# A nanobody against a bacterial ferredoxin subunit

The binder covered a surface made mostly of loops, with a little helix and strand, where acidic side chains lay alongside nonpolar ones. This surface belongs to a bacterial ferredoxin subunit of nitrite reductase and ring-hydroxylating dioxygenase.

Target sequence: MPEIRVSSISEIADGASLRVDVDGMRVVVVHIGDNWYALGDRCSHAEASLSEGQIDSEACAIECPKHGAMFSLVSGEPASLPATRPVPTYGVRVDGDDVLVVVP

Starting nanobody (VHH): QVQLQESGGGLVQPGGSLRLSCAASGFTFSIYSESWVRQAPGEGREWVSDIRSRTGKTYYADSVKGRFTIARDNVKNTLYLLMDSLKSDDTAVYYCARWVYYKATKKYELYWGQGTQVTVSS

In silico complex, binder last:
Amino acid sequence: MPEIRVSSISEIADGASLRVDVDGMRVVVVHIGDNWYALGDRCSHAEASLSEGQIDSEACAIECPKHGAMFSLVSGEPASLPATRPVPTYGVRVDGDDVLVVVP
Amino acid sequence: QVQLQESGGGLVQPGGSLRLSCAASGFTFSIYSESWVRQAPGEGREWVSDIRSRTGKTYYADSVKGRFTIARDNVKNTLYLLMDSLKSDDTAVYYCARWVYYKATKKYELYWGQGTQVTVSS
């Protein structure tokens, strides 16, 4: 599966996210400690960008800014109401200083 | 086993008020958020309100914003829904729900209460 470099490690601080365009898809990349996550940026509950929401590092989740729907960074599944449908997830690999997103 | 039990429902006239309670029993879990959801006869479930356990931040469906208030009593481990300015279309069974986060597996689980009937009748 192809991998696309989306940033350096330093461009996304620990506890932060960055919205990137990956092969025509809007993806939010999230950095927590030694772990990296990538999700579809579009909230499944409302027309909103997850990159604009808050990250809960302890719960490994990201909040949609509109109605506070939370999504698991691991699975993309809802972690709170009102969301009932998941967002897609993508693989992330770090190679040296490069952050790579795995595209379908 | 975690069990959730709602109470405080009943019959009320339009414009009236009710306070729903949701008591939990069983082991204390890492509660992430708590919700009220309602279901009118013949309808699907409709999300009403959420409160985040760590921050106390609250969220409301547009249909109830300004009329309903969600609150939590951490000492009693009880969730409340204060409903003011009730309308006939607020008639439904109201359920509480809890999202529990299991840090070791990084999984969320959703638990539901039994429901309490609210009837707003002109």

All structures and binding effects described here came from computation rather than measurement. Numbering is sequential along each chain, not an antibody scheme. Each mutant was made from, and compared with, the best design so far.

## 1. p.Tyr32His/p.Arg52Asn/p.Arg54Tyr

Predicted affinity for the target worsened. Binder Tyr32 (CDR1) and Arg54 (CDR2) had both engaged target Asp56, while binder Arg52 hydrogen-bonded to the backbone of target Gly68. The mutant could not be placed reliably, perhaps because losing two positive charges suited this acidic site poorly.

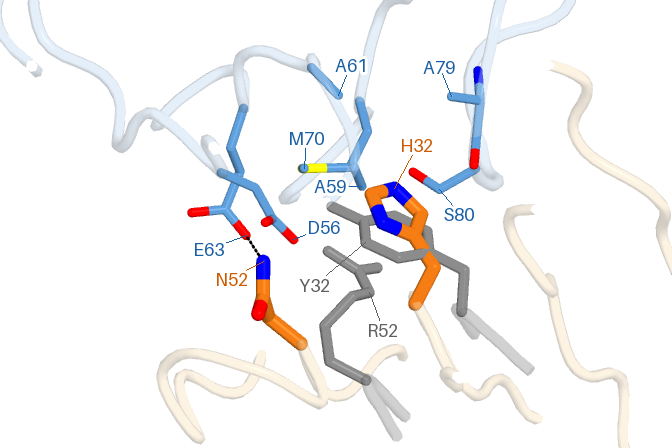
Binder p.Tyr32His/p.Arg52Asn, with old side chains gray, new ones orange, and target residues, including Asp56, Glu63 and Met70, blue. In every panel, a dashed line is a polar contact in that particular model; the discussion ignores those that don't recur across predictions.

## 2. p.Tyr32Phe/p.Tyr101Ala/p.Tyr108Gly

In the model, this combination seemed to hurt binding. All three tyrosines had rested against target Ala59, and binder Tyr108 also hydrogen-bonded to its backbone. No dependable pose emerged; removing two CDR3 rings plausibly cost too much packing surface.

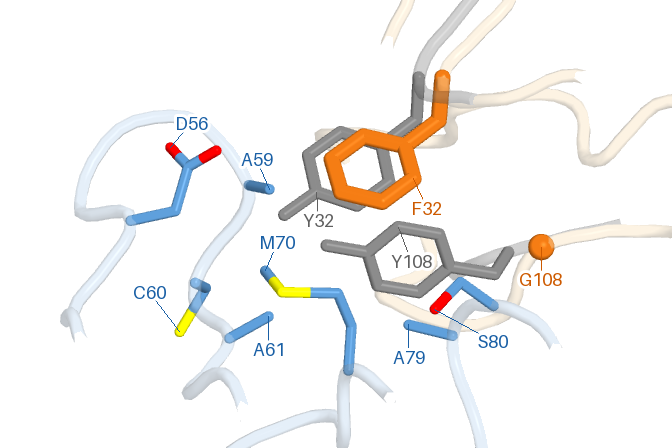
Binder p.Tyr32Phe/p.Tyr108Gly with target Asp56, Ala59 and Ala79.

## 3. p.Tyr32Arg/p.Asp50Ile

This mutant was predicted to bind on par with the best design so far and was not kept. Binder Arg32 formed salt bridges with target Asp56 and Glu58 but left Met70. Binder Ile50 packed against target Leu81, which framework Trp47 no longer touched. Gains and losses apparently balanced.

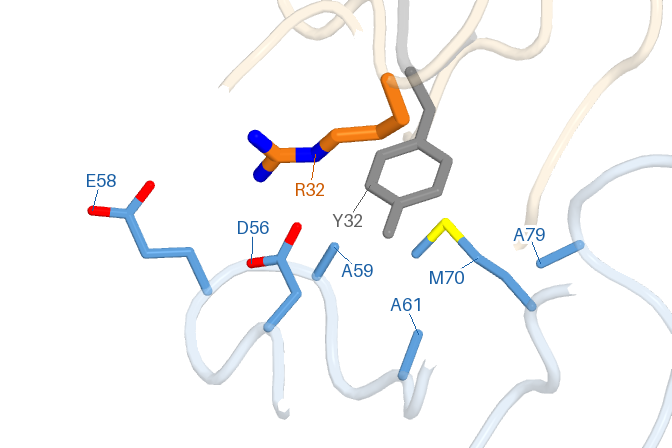
Binder p.Tyr32Arg with target Asp56, Glu58 and Ala59.

## 4. p.Tyr59Ser/p.Tyr101Val

When introduced into the binder, these mutations impaired computed binding. Binder Tyr59 (CDR2) had hydrogen-bonded to target Glu63 and covered His67 and Gly68, while binder Tyr101 met target Ala59. The smaller replacements probably could not reach as far, although their placement was uncertain.

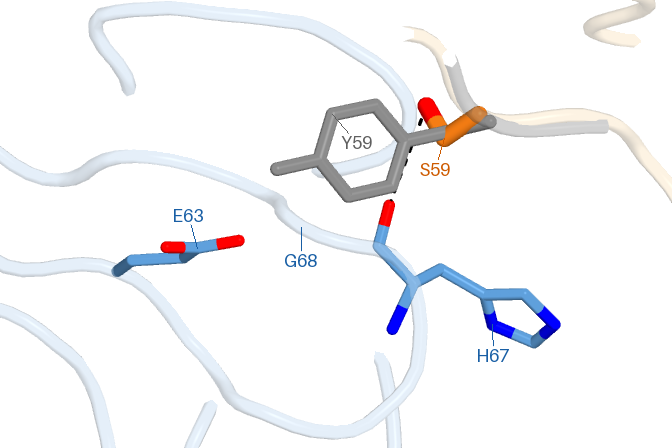
Binder p.Tyr59Ser with target Glu63, His67 and Gly68.

## 5. p.Ser35Met/p.Tyr108Ser

The model indicated impaired binding. Binder Ser35 had only grazed target Leu81, whereas binder Tyr108 lay across target Ala59, Ser72 and Ala79. Without a trustworthy complex, crowding by methionine could not be distinguished from loss of the ring.

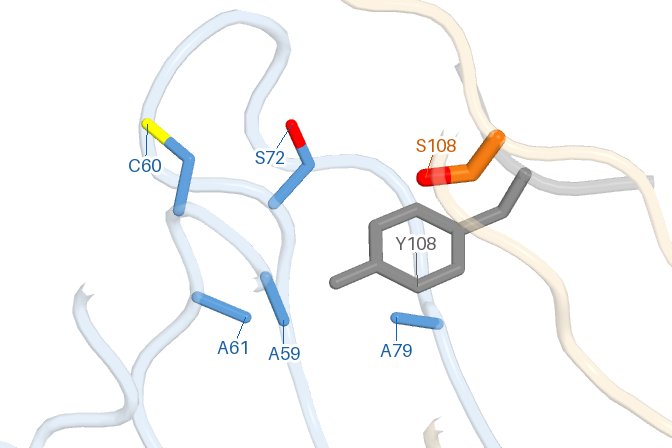
Binder p.Tyr108Ser with target Ala59, Ser72 and Ala79.

## 6. p.Ser33Phe/p.Trp99Leu/p.Tyr108Val

For this mutant, predicted affinity declined. Binder Trp99 (CDR3) had covered target Pro78, Ala79 and Ser80, a loop that binder Tyr108 also touched and Ser33 brushed. Shrinking two aromatics while enlarging the serine may have spoiled the fit, but the pose remained unresolved.

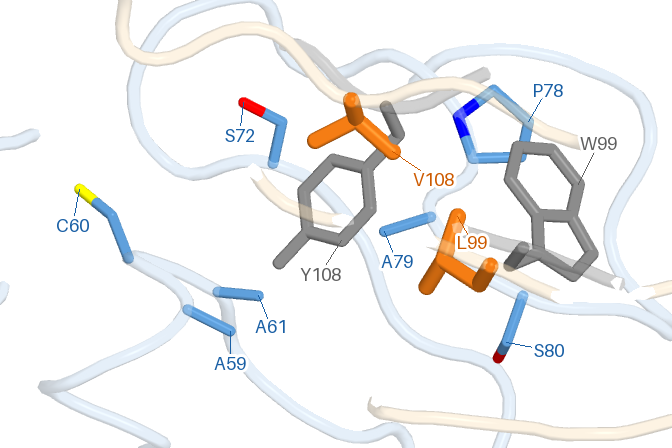
Binder p.Trp99Leu/p.Tyr108Val with target Ala59, Pro78, Ala79 and Ser80.

## 7. p.Tyr32Arg/p.Tyr101Asp

Computed affinity was roughly maintained, and the starting design stayed. This time binder Arg32 lay against target Met70 and Ala79, hydrogen-bonding to the latter's backbone. Binder Asp101 lost the tyrosine's contact with target Ala59. New packing elsewhere, including binder Leu110 against target Leu81, may have compensated.

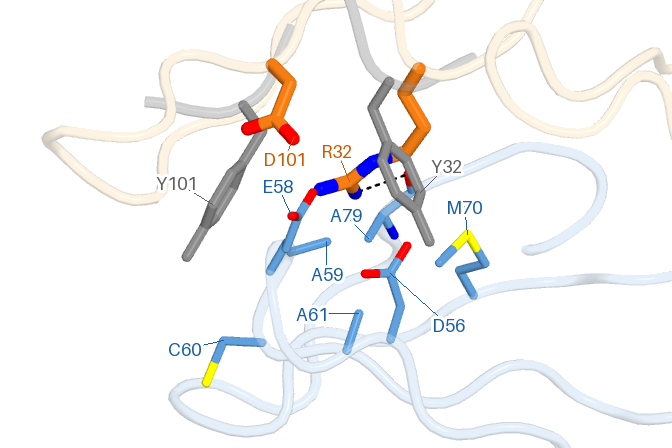
Binder p.Tyr32Arg/p.Tyr101Asp with target Ala59, Met70 and Ala79.

## 8. p.Tyr59Phe/p.Trp99Leu/p.Tyr101Trp

These mutations appeared to hurt modelled binding. They removed the hydroxyl that bonded to target Glu63, took the aromatic surface off target Pro78 to Ser80, and enlarged the ring beside target Ala59. No convincing pose showed which mattered.

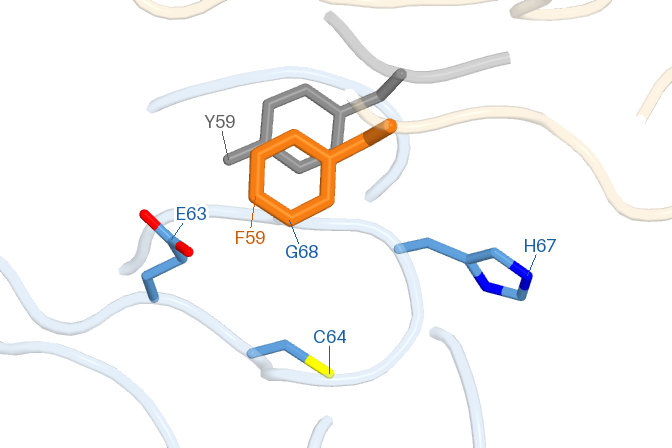
Binder p.Tyr59Phe with target Glu63, His67 and Gly68.

## 9. p.Tyr101Phe/p.Tyr108Lys

In predicted binding, this mutant was inferior to the best design so far. Both tyrosines had packed against target Ala59. Binder position 101 lost only a hydroxyl, so replacing the flat ring at 108 with flexible, charged lysine seemed the likelier cause, though no reliable structure confirmed it.

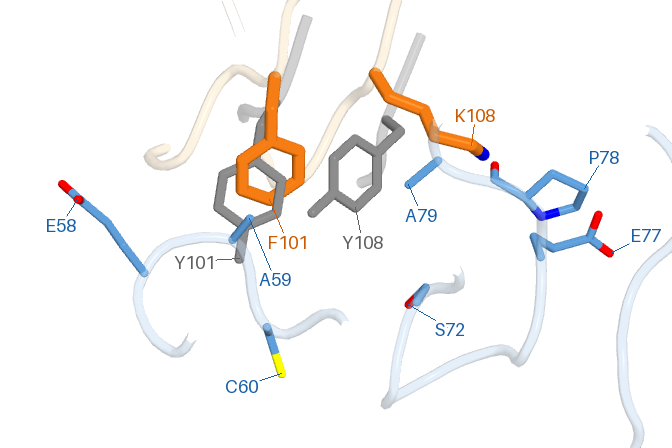
Binder p.Tyr101Phe/p.Tyr108Lys with target Ala59, Ser72 and Ala79.

## 10. p.Tyr59Phe/p.Trp99Phe

Once introduced, this pair improved predicted binding and was carried forward. Binder Phe99 kept the tryptophan's contacts and added target Leu81, as did binder Ser35. Binder Phe59 still covered target His67 and Gly68; target Glu63 lost its hydrogen bond but gained a salt bridge from binder Arg52. The smaller rings may together have allowed closer seating.

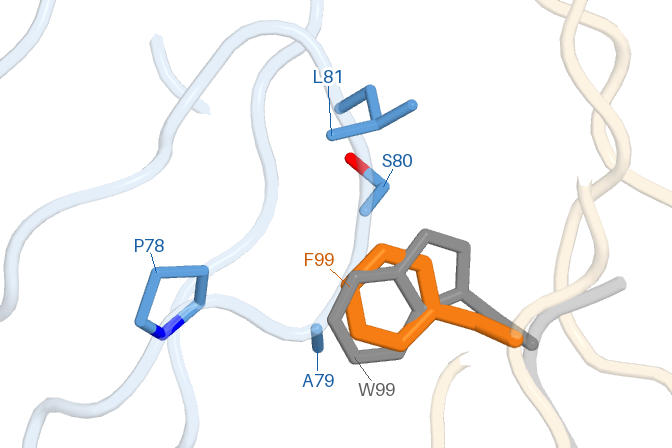
Binder p.Trp99Phe with target Pro78, Ala79, Ser80 and Leu81.

## 11. p.Tyr101Arg/p.Leu110Asn

The model returned severely impaired binding. Binder Tyr101 had touched target Ala59, while binder Leu110 had no stable partner on the target. The mutant had no credible pose, and that one former contact did not explain so large a drop.

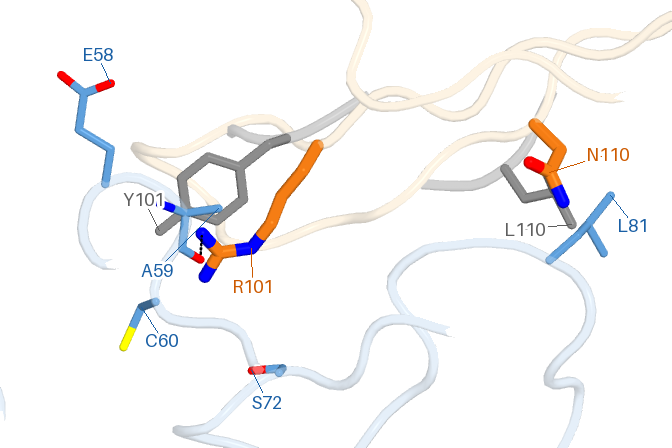
Binder p.Tyr101Arg/p.Leu110Asn with target Glu58, Ala59 and Leu81.

## 12. p.Arg54Lys/p.Lys57Tyr/p.Tyr101Met

Computed affinity declined for this mutant. The salt bridge from binder position 54 moved from target Asp56 to Glu58, and that from position 57 to target Glu63 disappeared. Binder Met101 still met target Ala59, so poorer charge pairing was a plausible cause.

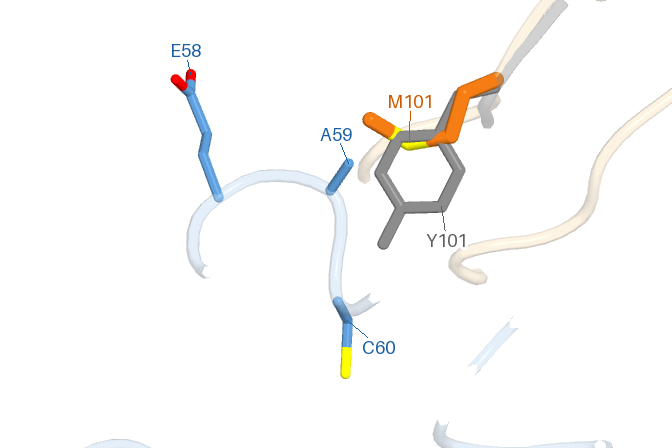
Binder p.Tyr101Met with target Glu58, Ala59 and Cys60.

## 13. p.Ile31Pro/p.Tyr32Phe

Predicted affinity improved, and both mutations were kept. Binder Phe32 gave up the hydrogen bond to target Asp56 but added Ala79 to Ala59 and Met70, a nonpolar target patch suited to a plain ring. Binder position 31 made no lasting contact before or after, though proline might have stiffened CDR1.

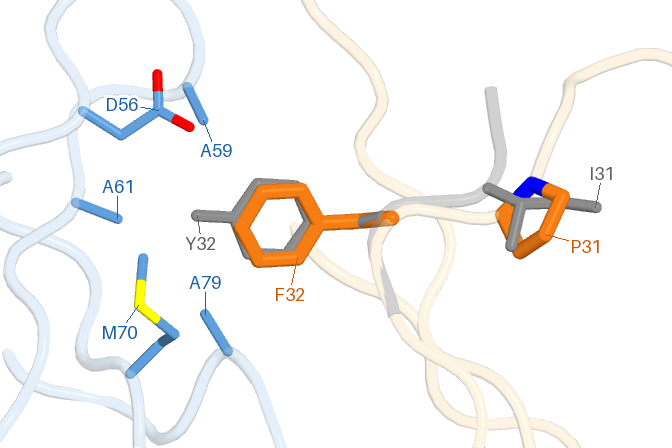
Binder p.Ile31Pro/p.Tyr32Phe with target Asp56, Ala59, Met70 and Ala79.

## 14. p.Phe59Tyr/p.Tyr102Asp

This pair seemed binding-neutral in the model and was not adopted. Binder Tyr59 regained its hydrogen bond to target Glu63, while binder Arg52 lost its packing against target Met70. Binder position 102 had no steady contact either way. The restored bond apparently brought little net benefit.

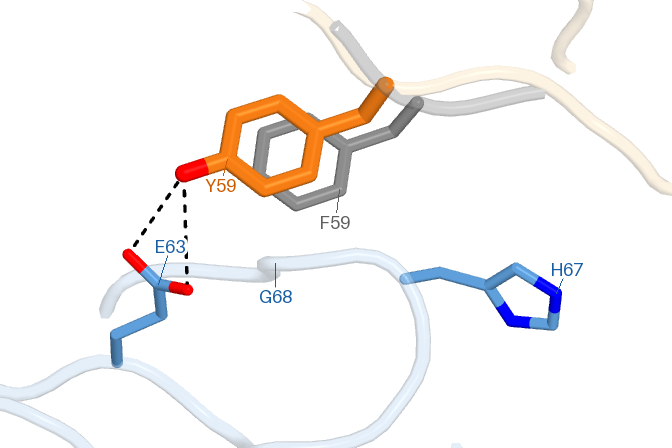
Binder p.Phe59Tyr with target Glu63, His67 and Gly68.

## 15. p.Asp50Ser/p.Tyr101Phe/p.Lys106Leu

In predicted binding, this mutant surpassed the best design so far and replaced it. Binder Asp50 had scarcely reached the target, but Ser50 hydrogen-bonded to the backbone of target Leu81, and binder Ser33 gained a bond to target Ser80. Binder Phe101 and Leu106 retained contact with target Ala59 and Val74, respectively. Shedding charges beside nonpolar residues may also have lowered the cost of displacing water.

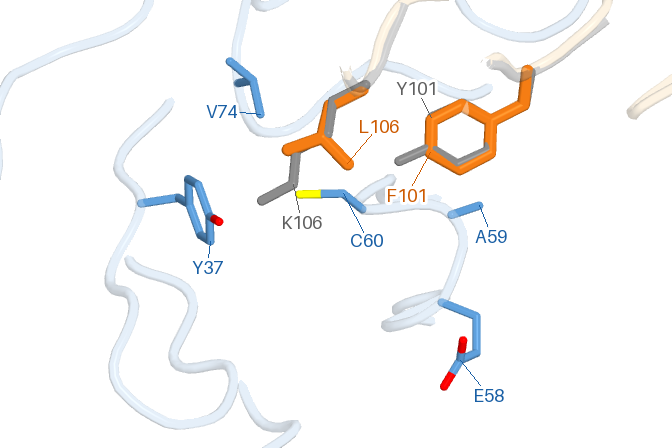
Binder p.Tyr101Phe/p.Lys106Leu with target Tyr37, Ala59 and Val74.

## 16. p.Glu34Met/p.Ser50Asp/p.Phe59Tyr

Introducing these mutations weakened modelled binding. The hydrogen bonds from binder positions 50 and 33 to target Leu81 and Ser80 vanished. Binder position 34 stayed out of steady contact, and Tyr59 again bonded to target Glu63. Since that tyrosine was tolerated in mutant 14, the returning aspartate was the main suspect.

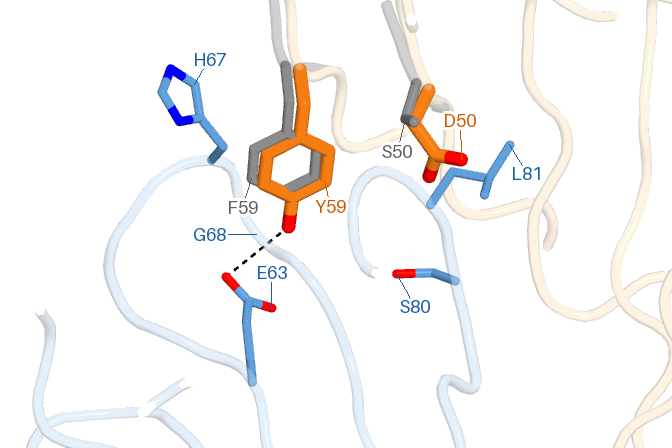
Binder p.Ser50Asp/p.Phe59Tyr with target Glu63, His67, Ser80 and Leu81.

## 17. p.Ser35Asp/p.Arg52Leu

The prediction was greatly impaired binding. Binder Leu52 still touched target Met70 but lost the salt bridge to Glu63, while binder Asp35 put a charge against nonpolar target Leu81. The bond from binder Ser33 to target Ser80 also went. Either mutation could have been costly.

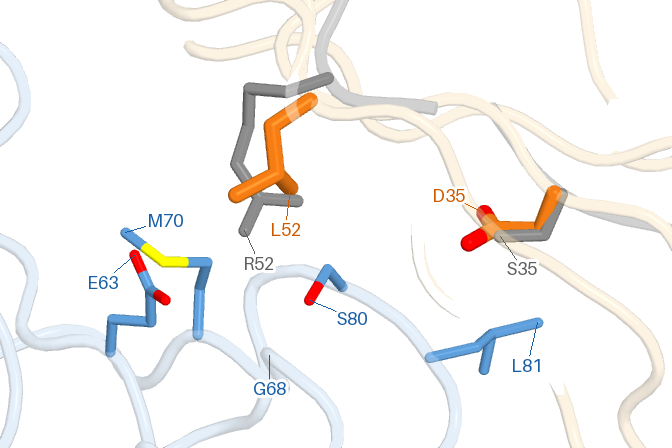
Binder p.Ser35Asp/p.Arg52Leu with target Glu63, Met70 and Leu81.

## The resulting design and the target's preferences

Mutant 15 was the overall best, carrying p.Ile31Pro/p.Tyr32Phe/p.Asp50Ser/p.Tyr59Phe/p.Trp99Phe/p.Tyr101Phe/p.Lys106Leu. It was predicted to bind far better than the start, with moderate confidence in its interface.

Final sequence: QVQLQESGGGLVQPGGSLRLSCAASGFTFSPFSESWVRQAPGEGREWVSSIRSRTGKTFYADSVKGRFTIARDNVKNTLYLLMDSLKSDDTAVYYCARFVFYKATLKYELYWGQGTQVTVSS

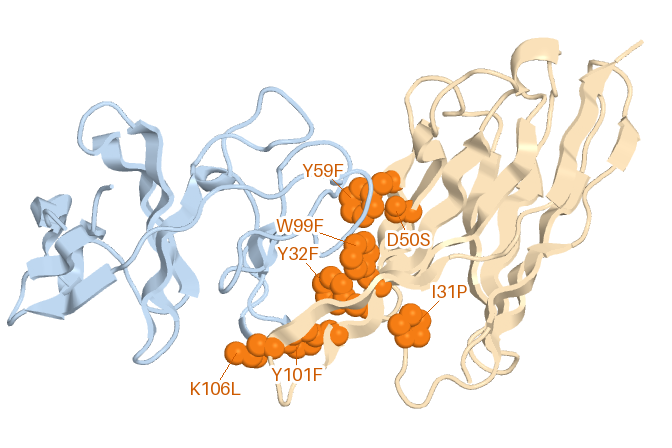
The final complex, with the target pale blue, the binder pale orange, and side chains differing from the start as orange spheres.

Because mutations always came in groups, preferences at single positions remained inferences. The predictions favored an aromatic core: binder Phe32 against target Ala59, Met70 and Ala79; Phe99 along target Pro78 to Leu81; phenylalanine or tyrosine at 59 over target His67 and Gly68; and Tyr108 bonded to the backbone of target Ala59. Binder Trp47, Phe101 and Leu106 added nonpolar packing.

They also favored small, neutral serines at binder positions 33, 35 and 50, beside target Ser80 and Leu81. The target's acids took basic partners: binder Arg52 and Lys57 for Glu63, Arg54 for Asp56, and Lys103 for Glu58.

The predictions argued against combinations that removed the ring at binder position 59, 99 or 108, placed aspartate at 35 or 50, stripped positive charge from CDR2, or paired Arg101 with Asn110.